# Reshaping a nanobody's interface with PaREP6

Our target is PaREP6, a small protein from the TACK group of archaea. The site we will look at is mostly helical. It offers a nonpolar patch made of A33, F37, Y45, V46 and I50, along with T41 and a scattering of charges: E25, K30, K36 and R49 on helices, D43 and D52 in loops.

The target sequence: MEKWKKLEEEAREIRRSEADWNFIESQPPKIRAALKFYVETGDLYVASRIADMSIEEFNDLRKRAGIPNVC

The starting nanobody: QVQLQESGGGLVQAGGSLRLSCKASGIIFSIPLMTWYRQAPGKERELVALIDTKNRSLTVDSVKGRFTISRDNVQNTVYLEMNNLKPEDTAVYYCNAFDMVLNRDYWGQGTQVTVSS

In silico complex, binder last:
């Protein structure tokens, strides 16, 4: 059992547990999809592309959604 | 330069299934981010599903559980399996490839999906 896979799962669980799900579920469908993708993957770049935003703009959105920057 | 061609659209009754294909051709330097969009008459083009360079996929809530995206890297083809189709799924479906090296989008011409009640 590799230590790196355990750390990735722990990071995902932290993102899931700390996220503001009321905020996420209230967003338009594209933005909601992007935030959910970030919660599951921690990948800012792909999530920003889903949201049609710059990485900086999506990072601000992540903060508003309460999702910690743990990968 | 990448060229995309969608196929597999058509007319189907509600509850039916279709499988869309998006074949990429041309010079491909890296596995792209592949996305399906759709556009109904009088509406904005909307995201449906995507599959990223690491084979992680996403579908939007309105089609979750009914649509599945996959890719075949040998055939350079991305698929959208559409099950339990509803009239609200009627749209032109477009394939997009995002080249992460060139930072460029490429679009197909679209394939019509019509779901009758």
């Amino acid at each position: 059992m590799e230590k790196w896979k355990k750390l990735e799962e722990e990071a995902r669980e932290i993102r899931r547990s700390e996220a503001d799900w009321n905020f996420i579920e209230s967003q338009p469908p594209k933005i909601r999809a992007a935030l959910k993708f970030y919660v599951e993957t921690g990948d800012l770049y792909v999530a920003s592309r889903i949201a049609d935003m710059s990485i900086e703009e999506f990072n601000d959105l992540r903060k508003r959604a309460g999702i910690p920057n743990v990968c | 330069q990448v060229q995309l061609q969608e196929s597999g659209g058509g007319l189907v009754q509600a509850g039916g299934s279709l499988r869309l294909s998006c074949k990429a051709s041309g010079i491909i330097f890296s596995i792209p981010l592949m996305t399906w969009y759709r556009q109904a008459p009088g509406k904005e083009r909307e995201l449906v599903a995507l599959i990223d360079t690491k084979n992680r996929s996403l579908t939007v809530d309105s089609v979750k559980g009914r649509f599945t995206i996959s890719r075949d890297n040998v055939q350079n083809t991305v698929y959208l399996e559409m099950n339990n189709l509803k009239p609200e799924d009627t749209a032109v479906y477009y394939c997009n490839a995002f080249d992460m090296v060139l930072n460029r989008d490429y679009w197909g011409q679209g394939t019509q999906v019509t779901v009758s009640s």

Residues are numbered sequentially along each chain, not by an antibody scheme. Nothing here is measured in a lab: the structures are computed, and so is the effect of every change. We compare each mutant with the reference, meaning the best design so far, and all changes are made in the binder.

## L50D+L58G

We begin with two CDR2 leucines: L50 rests on the target's I50, and L58 on its A33 and F37. Replacing them with aspartate and glycine is predicted to destabilize the complex severely, and no reliable pose emerges. Putting a charge against a nonpolar surface and removing a side chain could each be costly, but we cannot separate the two.

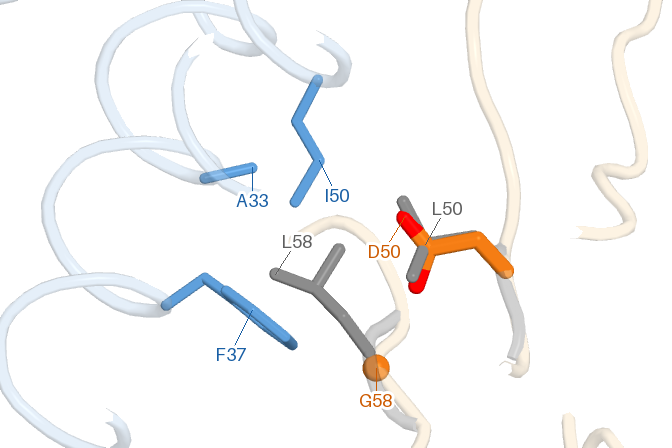
L50D+L58G laid onto the reference pose near the target's A33, F37 and I50, with old side chains gray, new ones orange and target residues blue. Throughout, dashed lines are the polar contacts of just the one model drawn; the text counts only contacts that most of the models share.

## F98L

In CDR3, F98 lies against the target's R49. Leucine here is predicted to leave stability about where it is, so we keep the reference. L98 only grazes R49, while the binder's N103 gains a hydrogen bond to that arginine and its D105 loses a salt bridge to it. The gains and losses may simply cancel.

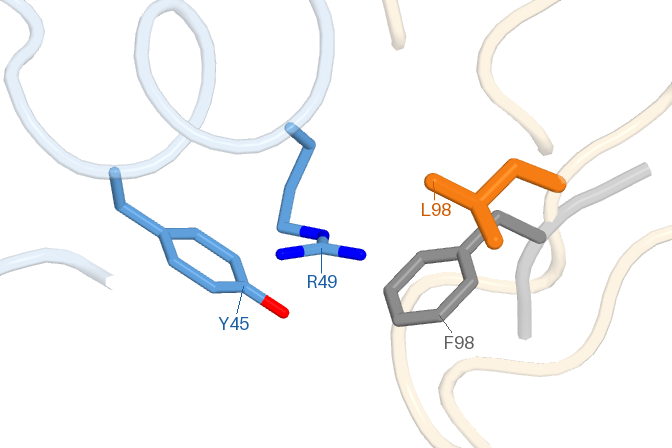
F98L beside the target's Y45 and R49.

## L58A

Now we change L58 alone, trimming the side chain that covers the target's A33 and F37 to a methyl group. The prediction is a strongly destabilized complex. The binder has no dependable placement, probably because alanine is too short to cover that surface.

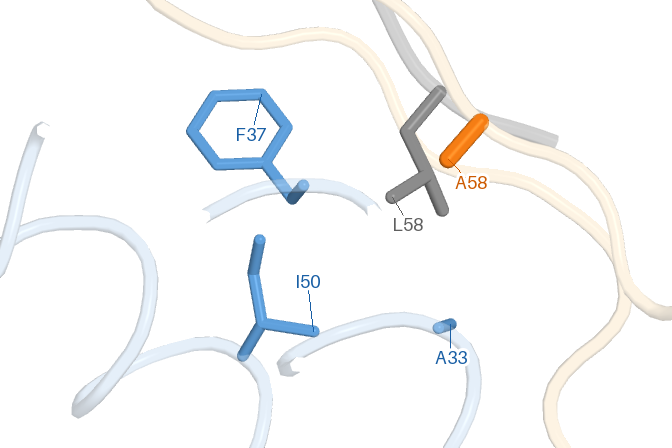
L58A with the target's A33, F37 and I50.

## L58N

Asparagine brings roughly leucine's size to the same contact with A33 and F37, but ends in a polar amide. It is predicted to destabilize the complex sharply, again without a trustworthy pose. Size alone seems insufficient: an amide would give up water here with little to bond to in return.

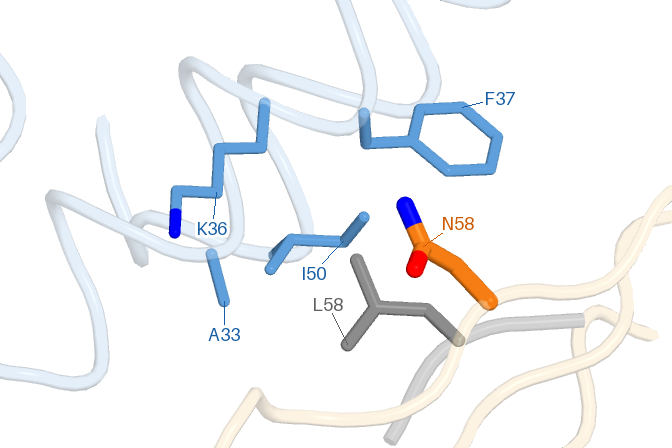
L58N near the target's A33, K36, F37 and I50.

## L58Y

Next, tyrosine takes the leucine's place over A33 and F37. This change is predicted to stabilize the complex, and the mutant becomes our reference. Y58 lies on the target's A33 and K36, where its ring plausibly suits the lysine's long hydrocarbon stem.

Elsewhere, the binder's L33 now meets the target's I50, and its M100 reaches V46 and R49. Two salt bridges disappear, from binder D61 to target R32 and from binder D105 to target R49. The added packing appears to outweigh them.

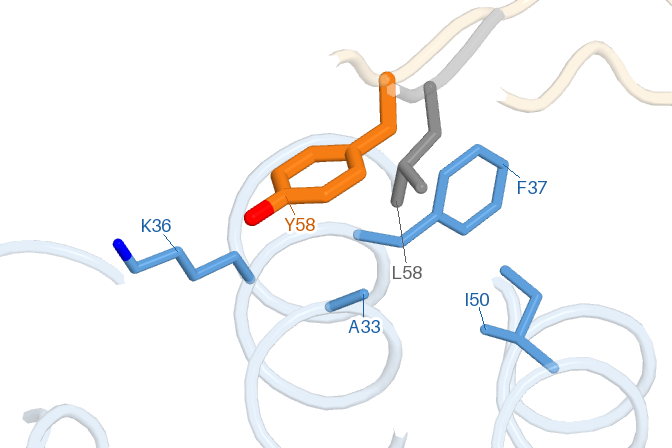
L58Y with the target's A33, K36, F37 and I50.

## F98L with Y58 in place

We return to F98, still against the target's R49, and put leucine into the new reference. This time a large stabilization of the complex is predicted, and we carry L98 forward. The leucine now sits properly against R49. Contacts alone don't explain the size of the gain, though Y58 may seat the binder so that a smaller side chain fits better. Notice that the same change can have different effects in different backgrounds.

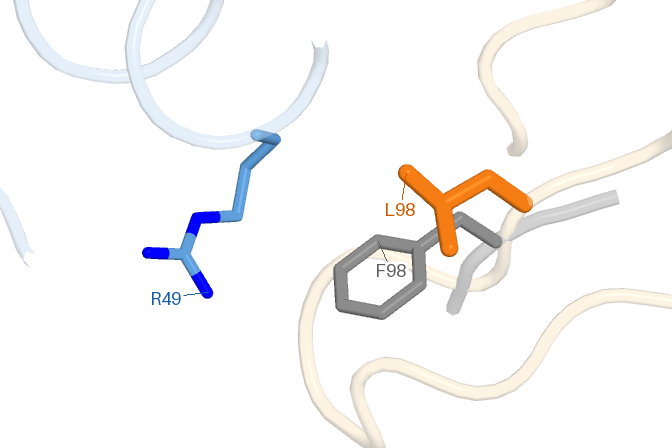
F98L in the Y58 background, next to the target's R49.

## R56K

R56, in CDR2, lies along the target's F37, T41 and D43 and forms a salt bridge with D43. Lysine keeps the positive charge, yet it is predicted to destabilize the complex greatly. No convincing pose remains. Charge is apparently only part of the job; arginine's flat guanidinium group also offers a packing surface and several hydrogen bond donors.

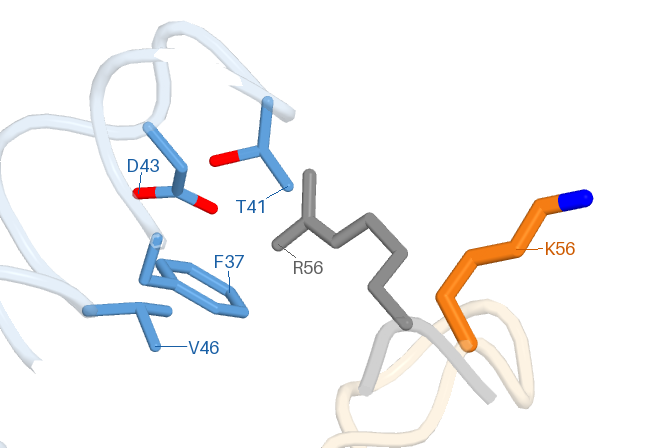
R56K facing the target's F37, T41, D43 and V46.

## R56H+S57D

Here histidine replaces that bridging arginine, and aspartate replaces S57, which just brushes the target's F37. Together they are predicted to destabilize the complex substantially. H56 still touches F37 and T41 but loses the salt bridge, and D57 finds no lasting partner. The binder's D52 now sits close to the target's D43, and its L33 leaves I50. Uncompensated negative charge is a plausible cause, though neither change is isolated.

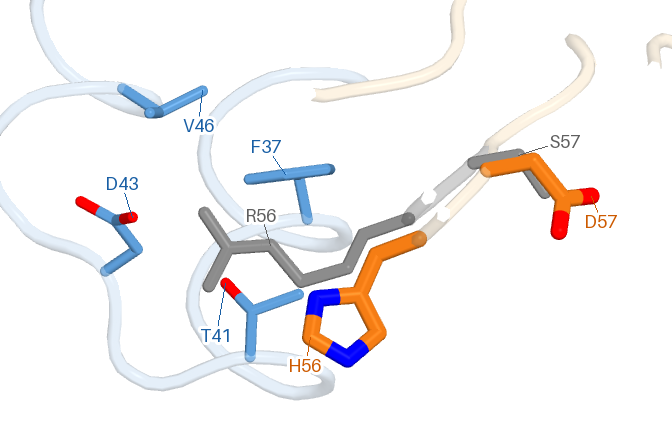
R56H+S57D near the target's F37, T41, D43 and V46.

## Y58W

Y58 rests on the target's A33 and K36, and tryptophan offers a larger ring system there. The complex is predicted to be heavily destabilized, with no well-defined pose. Perhaps the indole is too bulky, or tyrosine's hydroxyl matters. Either way, being aromatic does not seem to be enough.

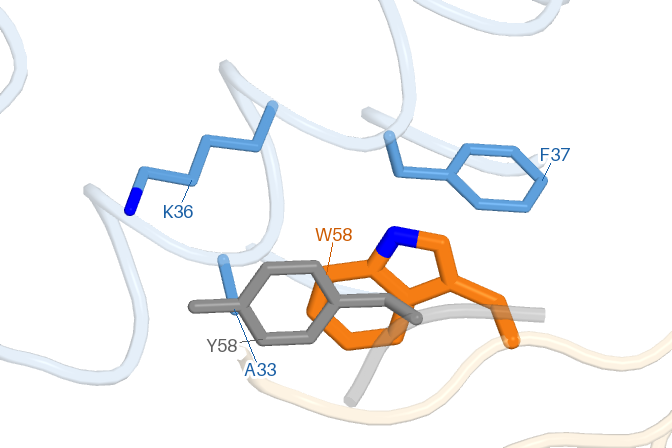
Y58W beside the target's A33, K36 and F37.

## M100H

In CDR3, M100 presses against the target's Y45 and R49, and its backbone hydrogen-bonds to Y45. With histidine, we see a large predicted destabilization, and the binder's position becomes uncertain. A stiff, polar ring probably cannot follow this surface as flexible methionine does.

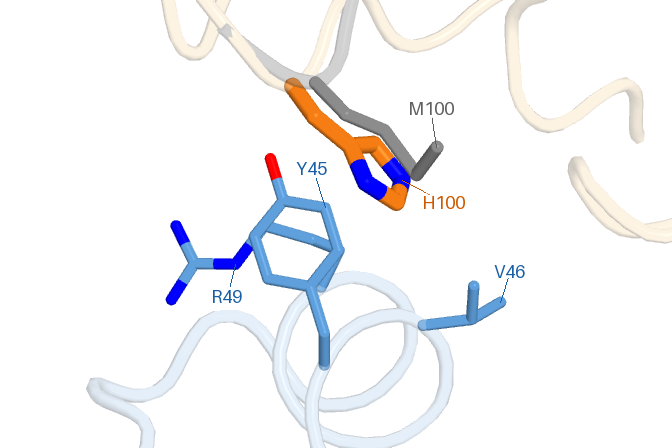
M100H laid onto the reference pose by the target's Y45, V46 and R49.

## R56E

Glutamate reverses the charge of R56, the partner of the target's D43. This is predicted to destabilize the complex drastically, leaving no credible pose. Repulsion from D43 likely adds to the cost of losing the arginine.

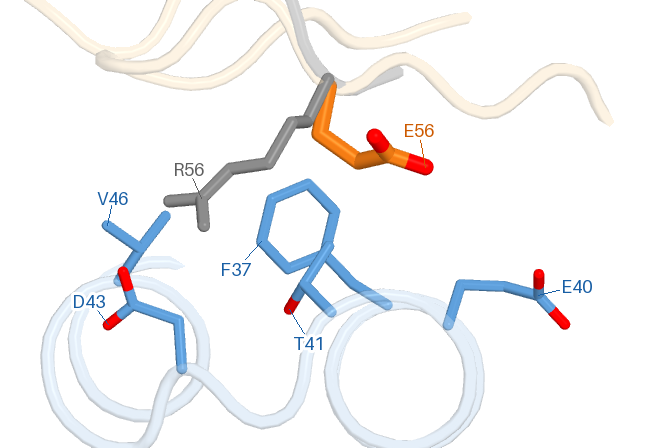
R56E laid onto the reference pose near the target's F37, E40, T41 and D43.

## L98R+N103Y

Both changes fall in CDR3, where L98 leans on the target's R49 and N103 lightly touches its R49 and D52. The pair is predicted to destabilize the complex. Yet the new contacts look attractive: R98 hydrogen-bonds to the backbone of R49 and forms a salt bridge with the target's D52, while Y103 hydrogen-bonds to Y45 and lies on R49. These bonds may not repay the cost of shedding water and losing leucine's fit, but we cannot say which change is responsible.

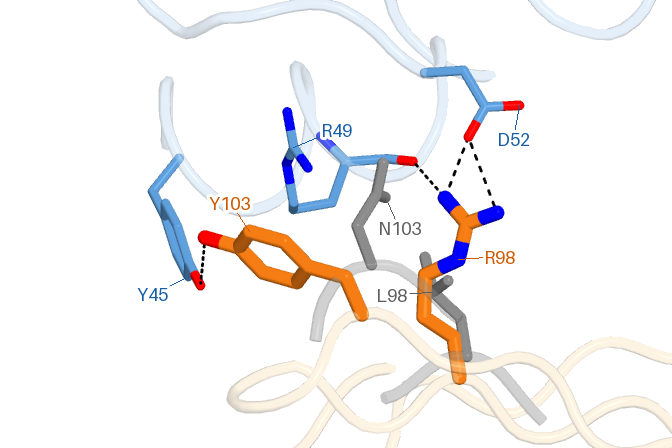
L98R+N103Y with the target's Y45, R49 and D52.

## L33P

L33 is CDR1's contact with the target's I50. Proline here is predicted to cause a major destabilization of the complex, and no pose can be trusted. It shortens the nonpolar side chain and constrains the backbone, and either effect could unseat the loop.

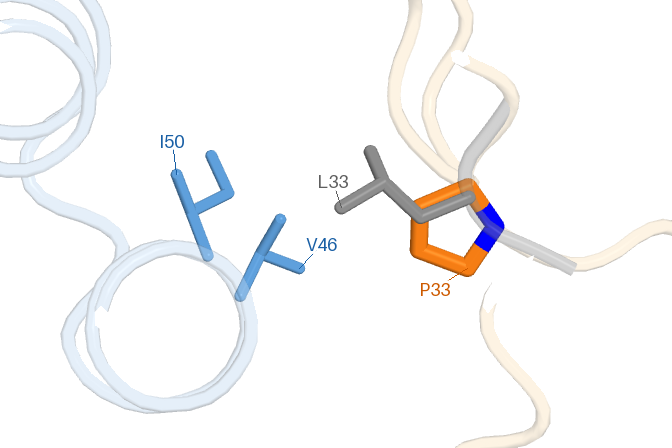
L33P laid onto the reference pose near the target's V46 and I50.

## S57G

S57 makes only a glancing contact with the target's F37. Changing it to glycine is predicted to destabilize the complex profoundly, with no settled pose. So small a contact hardly explains this. Glycine may loosen the backbone that holds the binder's R56 and Y58 on either side.

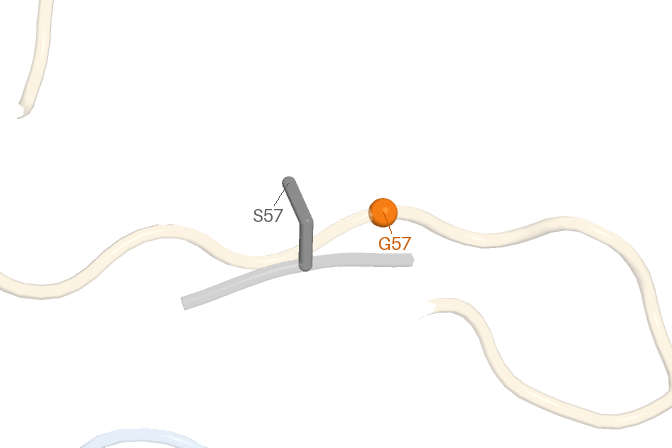
S57G, with no target residue close enough to be drawn.

## R56T

Threonine puts a short, neutral side chain where R56 spans the target's F37, T41 and D43. The predicted result is a much less stable complex. T56 scarcely reaches F37 and T41, and the salt bridge is gone. The binder's L33 picks up the target's V46, which seems poor compensation.

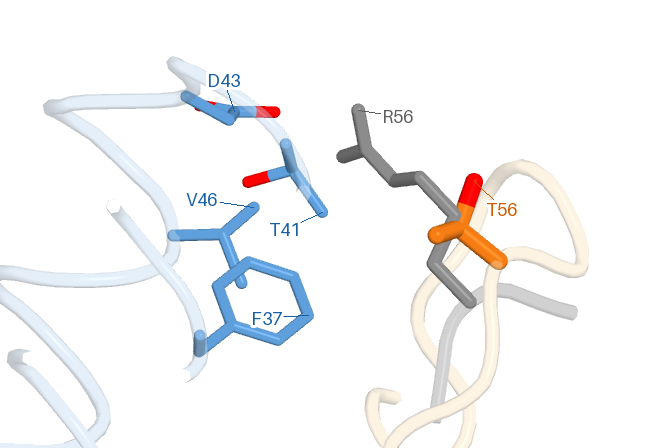
R56T with the target's F37, T41, D43 and V46.

## T53Q+N55G

Neither T53 nor N55, both in CDR2, has a steady contact with the target. Changing them to glutamine and glycine is predicted to stabilize the complex, so this mutant is the new reference. Q53 just reaches the target's V46, and G55 still has no steady contact, which leaves the gain largely unexplained. Glycine might ease the turn leading into R56, but neither change is tested alone.

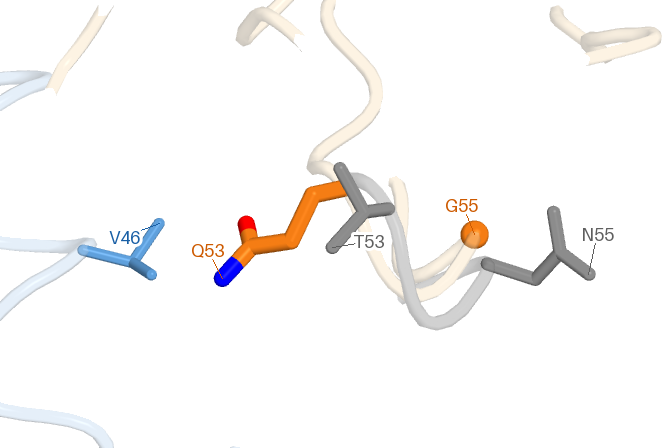
T53Q+N55G near the target's V46.

## R56Y+V101Y

Tyrosines now replace R56, on the target's F37, T41 and D43, and V101, which skims its Y45. The combination is predicted to destabilize the complex. The pose shifts: Y56 lies on the target's E40 and T41, Y101 has no persistent contact, and the binder's P32, L33 and L98 gather on V46.

In exchange, the binder loses L50's contact with F37, D61's salt bridge to K36 and M100's backbone bond to Y45. The new packing seems not to replace the old anchors, though we cannot apportion the loss between the two changes.

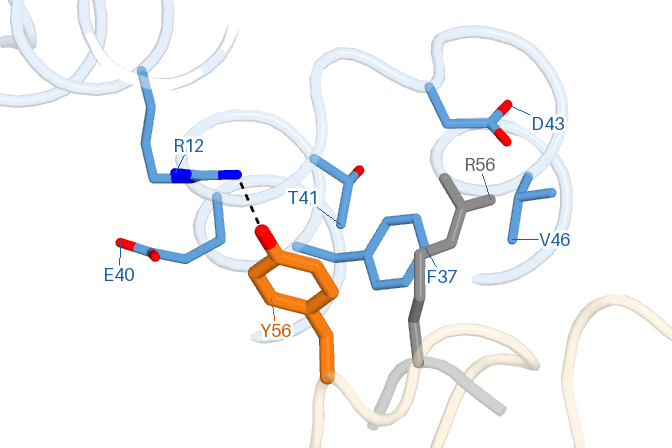
R56Y among the target's R12, F37, E40, T41, D43 and V46.

## I31L

I31, in CDR1, has no regular contact with the target. Leucine is predicted to make essentially no difference to the stability of the complex, and the reference stays. L31 makes no regular contact either, as we might expect for a conservative swap outside the interface.

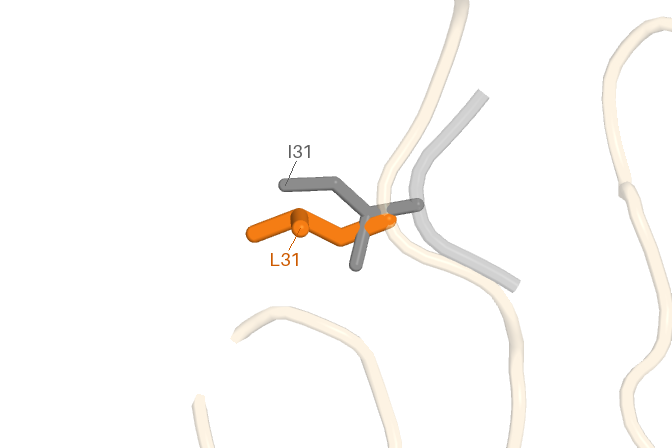
I31L, with no target residue near enough to be shown.

## R56G

Glycine removes the whole side chain that R56 lays across the target's F37, T41 and D43. Prediction has this destabilizing the complex by a wide margin. G56 only grazes F37. The binder's K54 takes up a salt bridge with D43, but its D52 also sits close to that acid. A substitute bridge apparently cannot supply arginine's combination of packing and charge.

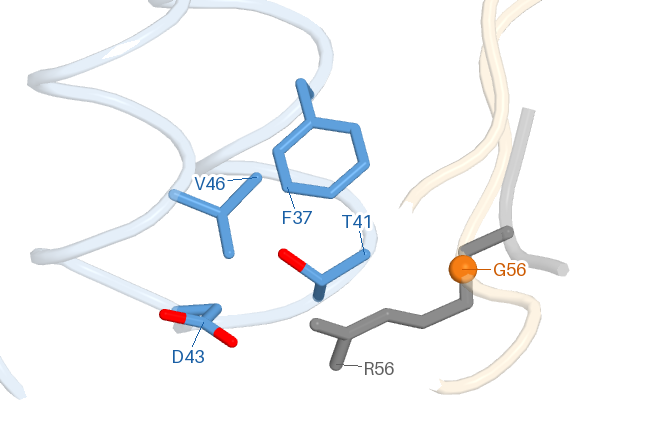
R56G by the target's F37, T41, D43 and V46.

## What PaREP6 wants from a binder

The best design overall carries T53Q+N55G+L58Y+F98L. It is predicted to form a far more stable complex than the starting nanobody, with a confidently modelled interface.

Its sequence: QVQLQESGGGLVQAGGSLRLSCKASGIIFSIPLMTWYRQAPGKERELVALIDQKGRSYTVDSVKGRFTISRDNVQNTVYLEMNNLKPEDTAVYYCNALDMVLNRDYWGQGTQVTVSS

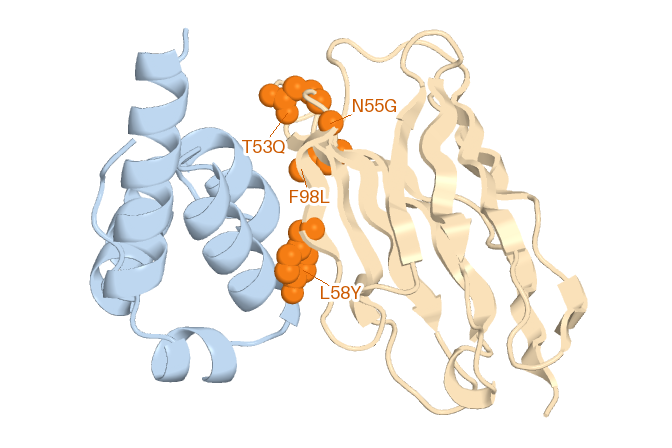
The whole final complex, with the target pale blue, the binder pale orange and side chains that differ from the start as orange spheres.

The predictions favor a nonpolar core: binder L33 and L50 on the target's I50, L50 also on F37, and flexible M100 across Y45, V46 and R49. They favor tyrosine at binder position 58, over A33 and K36, and, once that is present, leucine at 98 against R49. At 56 they favor arginine, which both covers F37 and T41 and pairs with D43; every mutant that replaces it fares worse. The binder's D52 against F37 and V46 and its D61 bridging to K36 complete the interface, though neither is tested. Q53 and G55 are favored as a pair.

The predictions argue against small or amide side chains and tryptophan at 58, histidine at 100, proline at 33 and glycine at 57. Above all, they favor close packing and a well-supported CDR2 loop over simply adding hydrogen bonds and salt bridges.